Scientist: Which surface of the target does the binder cover?

Colleague: A patch of strands and neighboring loops on sarcosine oxidase subunit gamma from Elioraea, possibly a single domain of it. The binder is a nanobody.

Scientist: The target sequence is MEQIETGELAWRLAIEQRSGIETAVLEGTEVSGARLRIMVMPPGGESVLLEVEGLAWPLGEGQNHAVALRLPSGARWPAHLRFVGAETMQVTVPLHGQRLLAGLRAARWVRIEHHEHLLMLTLPPRSAVDALQALATGYRPGGAAASPVAACPG

The starting nanobody, numbered sequentially rather than by an antibody scheme, is QVQLQESGGGLVQAGGSLRVSCAASGRTSSIYATAWFRQAPGKEREFLAAMTRSGRTFYGDSVRGRFTISRDYAKNSVDLQLDGLRPEDTAVYYCAAFRDVGFGYFEDAYDYWGQGTQVTVSS

Predicted structure:
């Protein structure tokens, strides 16, 4: 029998270079043990990427899928899912990223939907998403190094 | 199309124990996770524990070490053993279920719910 207890999870915030683009990244371990990265590309831009490592979602053939993100508010966001490994996926919302970040700030989970198939991710605490949004909107080249964001008790 | 039914609630003195059970019917093969929540009057539903189809278990902070989630294969139920009960554990206990992949701590993450079973802990 395996027990996994819930509790405070540390989230890290940084500016990273990804594919030649400076990217604001919020990274941590979500409740199921998968690594979750929420990224704004470039900082202040309108493209938001969710990267999930360590979680398999068997959707059948193909690396690329049209999907939707659904928030608890009922808001739906068209998105593009790309599998980059058996347990690694990237979900890109290419437009209106600041509106999406505002929605993620108010949400405790997000669902990714492909036809009848659902994947749910527990989101970081509001304070961590606030920090990502602030970094993204206020970024200057050569920005601050990564710092742990204070965890919330579960 | 999943139906959930809780049972096993009742009145117990502080320090005592109860076992609540969640029986599922319908398309039960689609359930990825079964979770237990509780709701005290005037409060939001609080996550207590969850078990995935594969048997992995997760617990909320407030009940860690006192409550145990398990599967009863004979009854095809997901049970929550409530030990060391205190008056503040008084609440309606709810079973919930999620399809496909993942689970969550929050009530609005779940689509299927039972009717609830009352647990009352007297001092």
């Amino acid at each position: 029998m395996e027990q996994i207890e819930t509790g405070e999870l540390a989230w890290r915030l940084a500016i990273e270079q990804r594919s030649g683009i400076e990217t604001a990244v919020l990274e941590g371990t979500e409740v199921s043990g998968a690594r979750l990265r929420i990224m704004v590309m470039p900082p202040g831009g309108e493209s938001v990427l969710l990267e999930v490592e360590g979680l398999a979602w068997p959707l059948g053939e193909g690396q690329n899928h049209a999907v939707a993100l659904r928030l608890p508010s009922g808001a739906r966001w068209p998105a593009h899912l790309r599998f980059v490994g058996a347990e690694t996926m990237q979900v890109t919302v290419p437009l209106h990223g600041q509106r999406l970040l505002a929605g993620l700030r108010a949400a405790r989970w997000v669902r990714i939907e492909h036809h009848e198939h659902l994947l749910m991710l527990t989101l970081p605490p509001r304070s961590a998403v606030d920090a990502l949004q602030a970094l993204a909107t206020g970024y200057r080249p050569g920005g601050a190094a990564a710092s742990p964001v204070a965890a919330c008790p579960g | 199309q999943v139906q959930l039914q809780e049972s096993g609630g009742g009145l117990v003195q502080a320090g005592g124990s109860l076992r609540v059970s969640c029986a599922a019917s319908g398309r039960t093969s689609s359930i990825y996770a079964t979770a237990w929540f509780r709701q005290a009057p005037g409060k939001e539903r609080e996550f207590l524990a969850a078990m995935t189809r594969s048997g992995r278990t997760f617990y909320g902070d407030s009940v860690r070490g006192r409550f145990t989630i398990s599967r009863d294969y004979a009854k095809n139920s997901v049970d929550l053993q409530l030990d060391g009960l205190r008056p503040e554990d008084t609440a309606v206990y709810y079973c919930a279920a999620f399809r496909d992949v993942g689970f969550g701590y929050f009530e609005d993450a779940y689509d299927y719910w039972g009717q609830g079973t009352q647990v009352t802990v007297s001092s």

What are the comparisons based on?

Colleague: Structures and outcomes are all computed, with effects judged from modelled interfaces rather than measured.

Scientist: The first round is D100A, in the binder's CDR3. What happens?

Colleague: It is predicted to bind more tightly and becomes the working design. Aspartate lies against target H117 and L118, hydrogen-bonding to the L118 backbone. Alanine gives up that bond and touches L118 and L119. A small nonpolar group probably suits these leucines better than a charge.

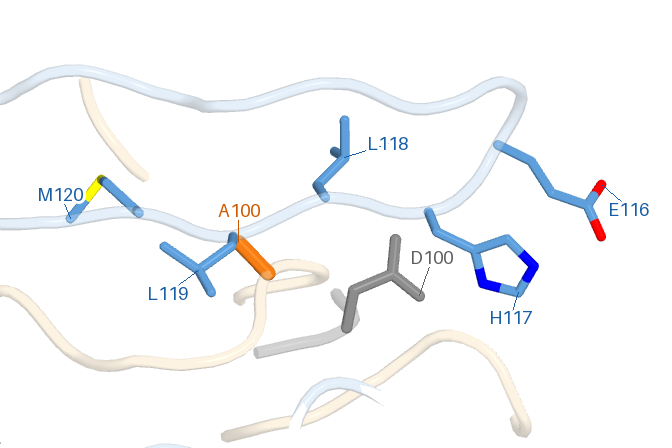
D100A beside target H117, L118 and L119, with the old side chain gray, the new one orange and target residues blue. These views use one predicted model apiece and draw its polar contacts as dashes; only those that persist from model to model count as bonds in the text.

Scientist: What about F103Y, G104Y and F106L together?

Colleague: The modelled interface deteriorates sharply, leaving no reliable pose. In the working design, F103 meets target V31 and S32, G104 grazes M120 and T122, and F106 rests on R108 and W109. Tyrosine may crowd the glycine's space, but the effects cannot be separated.

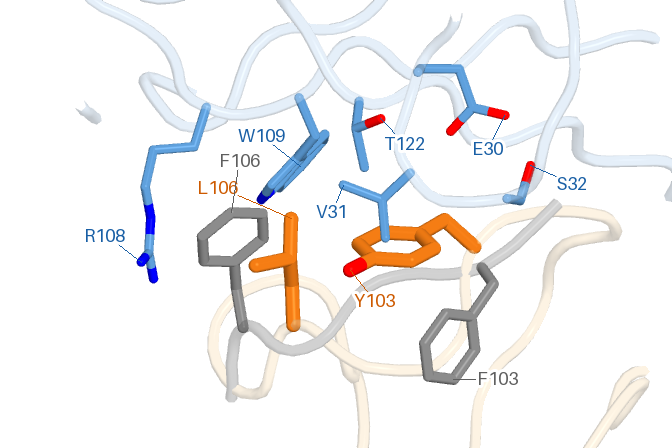
F103Y and F106L with target V31, S32, R108 and W109.

Scientist: And R99F, F103W and D111I?

Colleague: Far inferior by the score, and the binder cannot be placed with confidence. Binder R99 and F103 ordinarily touch target L118 and the V31 loop, respectively. Isoleucine cannot keep D111's salt bridge to target R111, which is one possible cause.

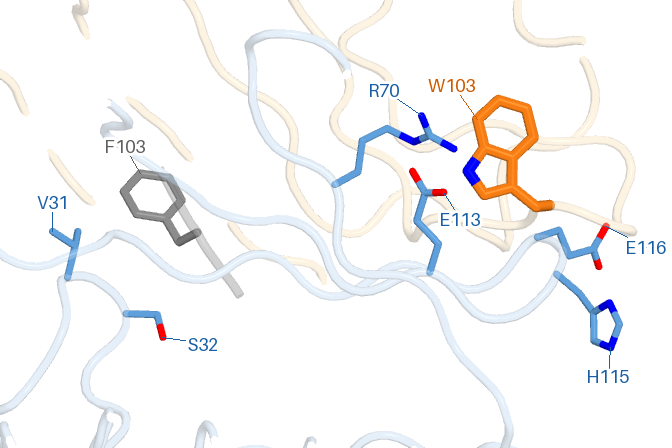
F103W near target V31 and S32, with the variant laid onto the earlier pose.

Scientist: How do Y105L and F106V fare?

Colleague: Predicted binding is much weaker, with an uncertain pose. The pair removes the rings lying on target V31 and on R108 and W109. Smaller branched side chains may cover those surfaces poorly.

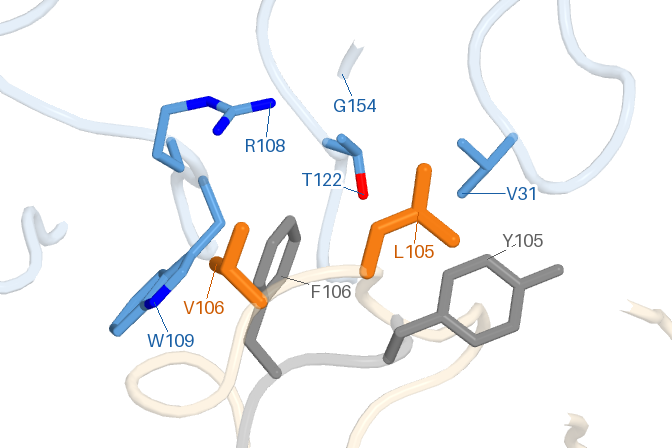
Y105L and F106V with target V31, R108 and W109.

Scientist: Next come R99S, G102S and G104S.

Colleague: These are greatly inferior by the score, and no dependable pose emerges. Serine lacks the reach of R99, which touches target L118. Both glycines skim target M120 and may allow a turn that serine hinders, though that is conjecture.

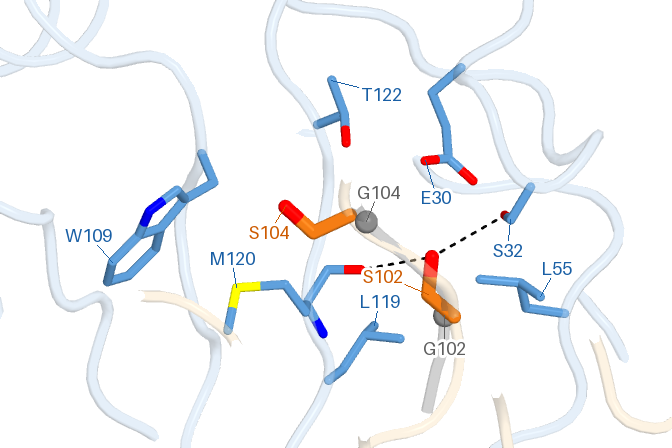
G102S and G104S near target S32, L55, M120 and T122.

Scientist: What does F103K do alone?

Colleague: Predicted binding is essentially unchanged, so the working design still has only D100A. Lysine keeps contact with target S32 but not V31. Binder V101 also slips from target L55 and W57, and A109 from M120. The contacts don't explain why these losses cost so little.

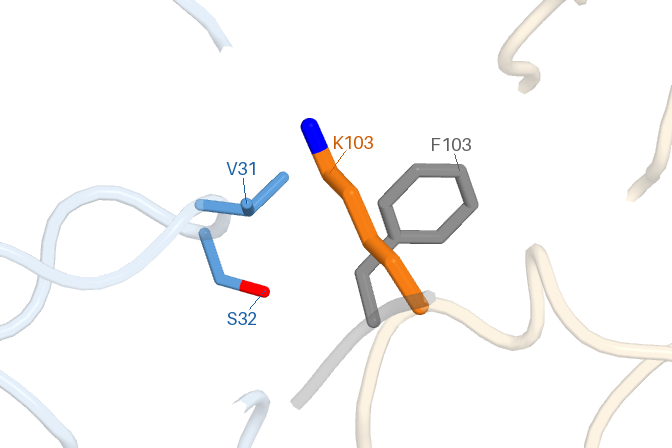
F103K beside target V31 and S32.

Scientist: Suppose we combine F98A, A100D and A109E.

Colleague: The modelled interface deteriorates badly, and its arrangement is unclear. F98A shortens a side chain touching target M120, and A100D reverses the earlier gain. A109E puts a charge where alanine fits against target W109 and M120. Any of them could contribute.

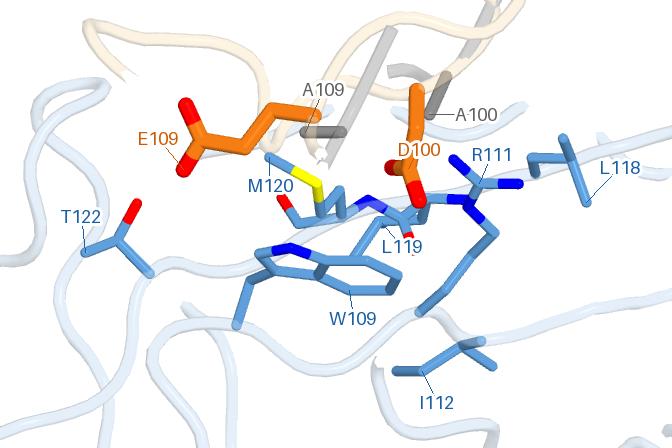
A100D and A109E near target W109, L118, L119 and M120, with the variant laid onto the earlier pose.

Scientist: And R27K in CDR1, with F103I and D108I?

Colleague: That variant is predicted to bind far more weakly, without a trustworthy pose. Binder R27 has no lasting target contact. F103I changes the group facing target V31 and S32, while D108I removes a side chain that hydrogen-bonds to target W109. No single culprit is established.

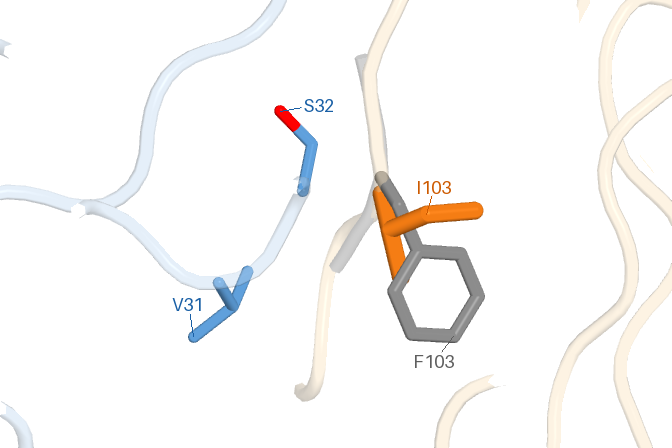
F103I beside target V31 and S32.

Scientist: What follows from F98L and V101M?

Colleague: The modelled interface improves, and both enter the working design. Leucine still touches target M120. Methionine keeps valine's contacts with target L55 and W57 and its backbone hydrogen bonds to L118 and M120, while adding L119. Binder F106 loses target W109. A longer, flexible side chain may fill this hydrophobic patch better, although the substitutions share the credit.

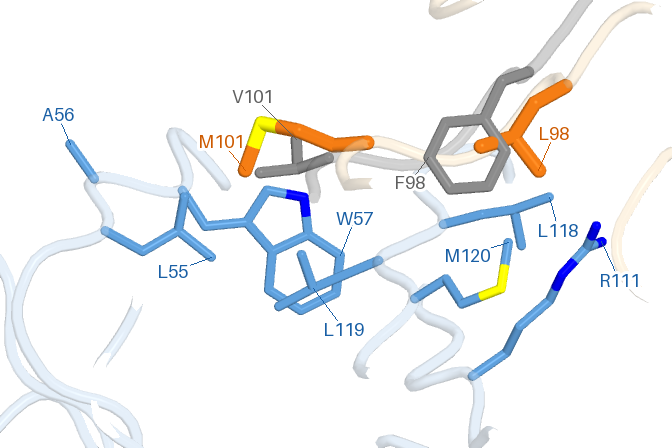
F98L and V101M among target L55, W57, L119 and M120.

Scientist: Now M101R, D108N and D111E?

Colleague: By the score they are far inferior, and the pose is unresolved. Arginine brings a charge to the methionine's hydrophobic patch, a plausible problem. The other substitutions might disturb the bonds to target W109 and R111.

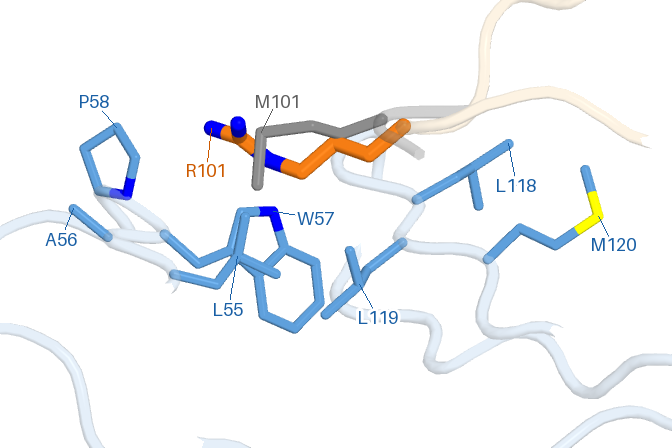
M101R near target L55, W57 and L119, with the variant laid onto the earlier pose.

Scientist: What does F103K do in this background?

Colleague: Here it is predicted to bind more tightly, and it is kept. Lysine stays on target V31 but loses position 103's backbone hydrogen bond to target T122. Binder F106 gains target W109 and T122, and an unfavorable approach between binder D61 and target E8 disappears. Binder R56 loses its bond to target S32, and L98 its contact with M120. Since F103K was neutral earlier, the benefit seems to depend on the surrounding loop.

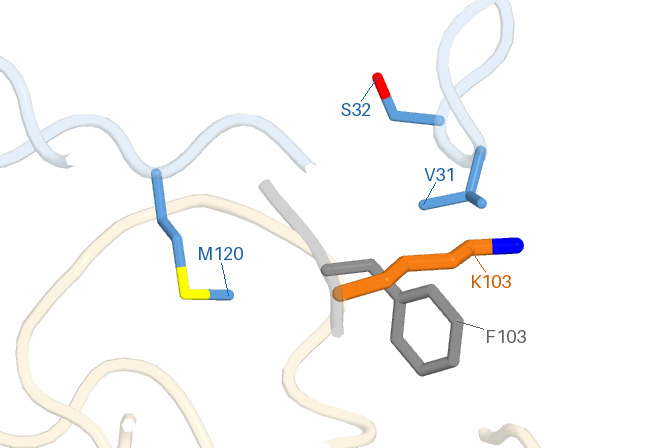
F103K with target V31, S32 and M120.

Scientist: What about T34M in CDR1, with T57P and F58Y in CDR2?

Colleague: The trio is superior by the score and is carried forward. None of these positions touches the target consistently, before or after, so contacts don't explain the gain. An effect on the nanobody's own shape is possible.

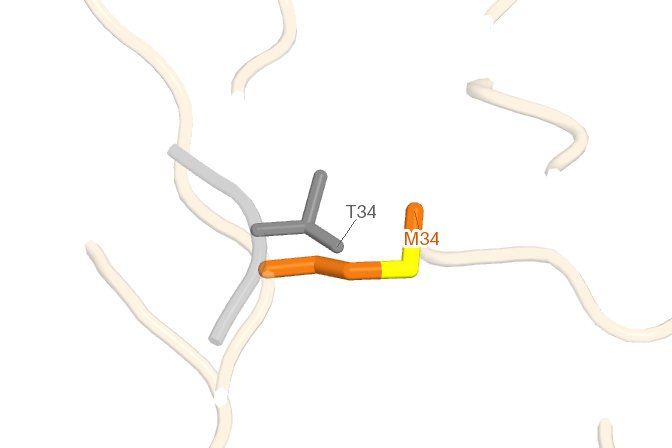
T34M, with no target residue close enough to be drawn.

Scientist: How does F106I compare?

Colleague: It is predicted to bind more weakly. Isoleucine retains target R108 and W109 but misses T122, and a new backbone bond from binder K103 to target S32 doesn't compensate. The flat ring probably spans this surface better.

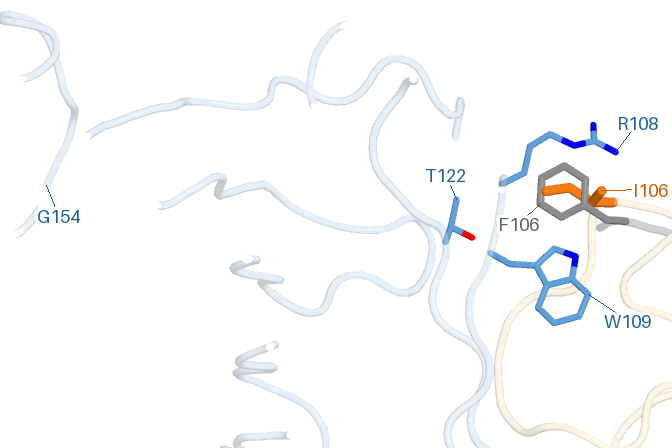
F106I with target R108, W109 and T122.

Scientist: And F106W?

Colleague: The modelled interface deteriorates greatly. The binder shifts to a different pose, where tryptophan has no stable target contact. Phenylalanine's place against target R108, W109 and T122 may be too tight for the larger ring.

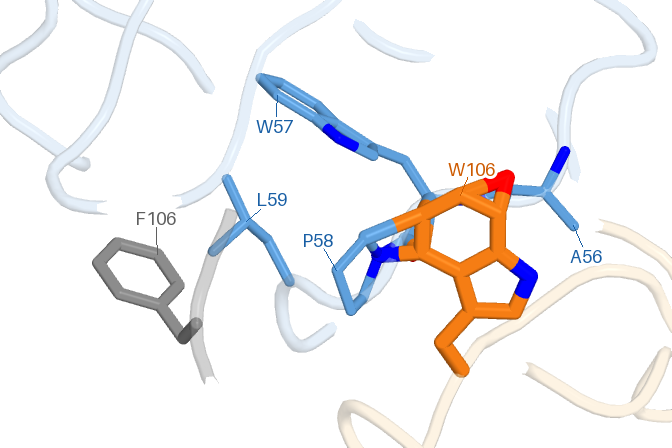
F106W near target A56, W57 and P58, with the old binder laid onto the new pose.

Scientist: What happens with L98G?

Colleague: Predicted binding becomes much weaker. Leucine touches target M120 in the working design, and glycine cannot. Binder M101 also loses target L55, and F106 loses W109 and T122, though K103 gains a backbone bond to S32. Leucine probably helps brace the loop.

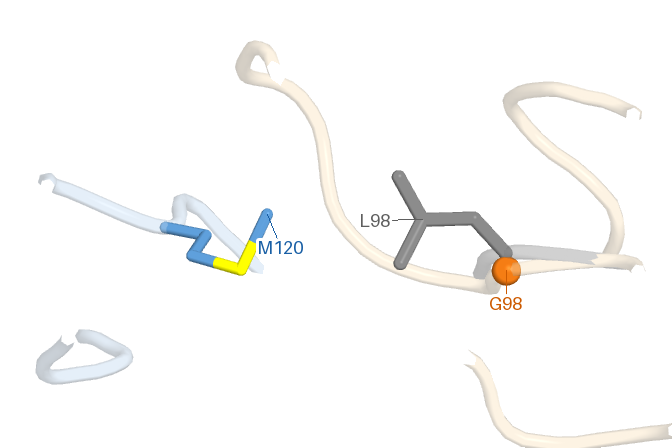
L98G beside target M120.

Scientist: Which design comes out best overall?

Colleague: The one carrying T34M, T57P, F58Y, F98L, D100A, V101M and F103K. It is far superior to the start by the score, with a confidently modelled interface. Its sequence is QVQLQESGGGLVQAGGSLRVSCAASGRTSSIYAMAWFRQAPGKEREFLAAMTRSGRPYYGDSVRGRFTISRDYAKNSVDLQLDGLRPEDTAVYYCAALRAMGKGYFEDAYDYWGQGTQVTVSS

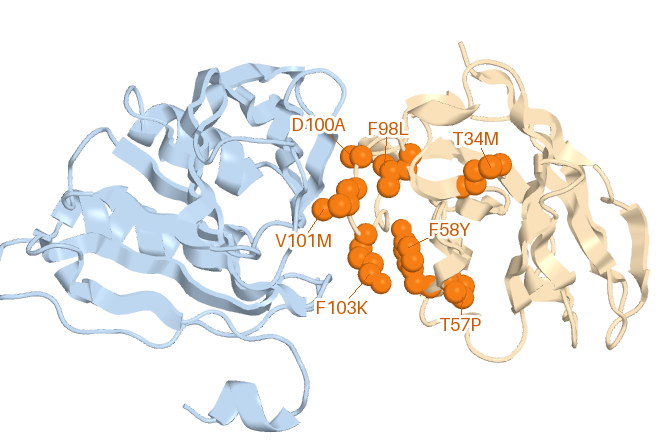
The final complex, with the target pale blue, the binder pale orange and side chains that differ from the start as orange spheres.

Scientist: So what does this target want from a binder?

Colleague: The predictions favor a CDR3 with well-fitted nonpolar side chains: leucine at 98 against target M120, alanine at 100 against L118, and methionine at 101 against L55, W57 and L119, with backbone bonds to the L118 and M120 strand. Phenylalanine at 106 suits target R108, W109 and T122, while lysine at 103, beside V31, helps in the right background.

The final model also has binder Y105 on target V31, D108 bonded to W109, A109 against W109 and M120, and salt bridges from R99 to target E116 and D111 to target R111. These positions change only in groups, so their individual value is uncertain.

The predictions argue against aspartate at 100, glycine at 98, and isoleucine or tryptophan at 106. More tentatively, they discourage charges at 101 and 109 and replacing the glycines at 102 and 104.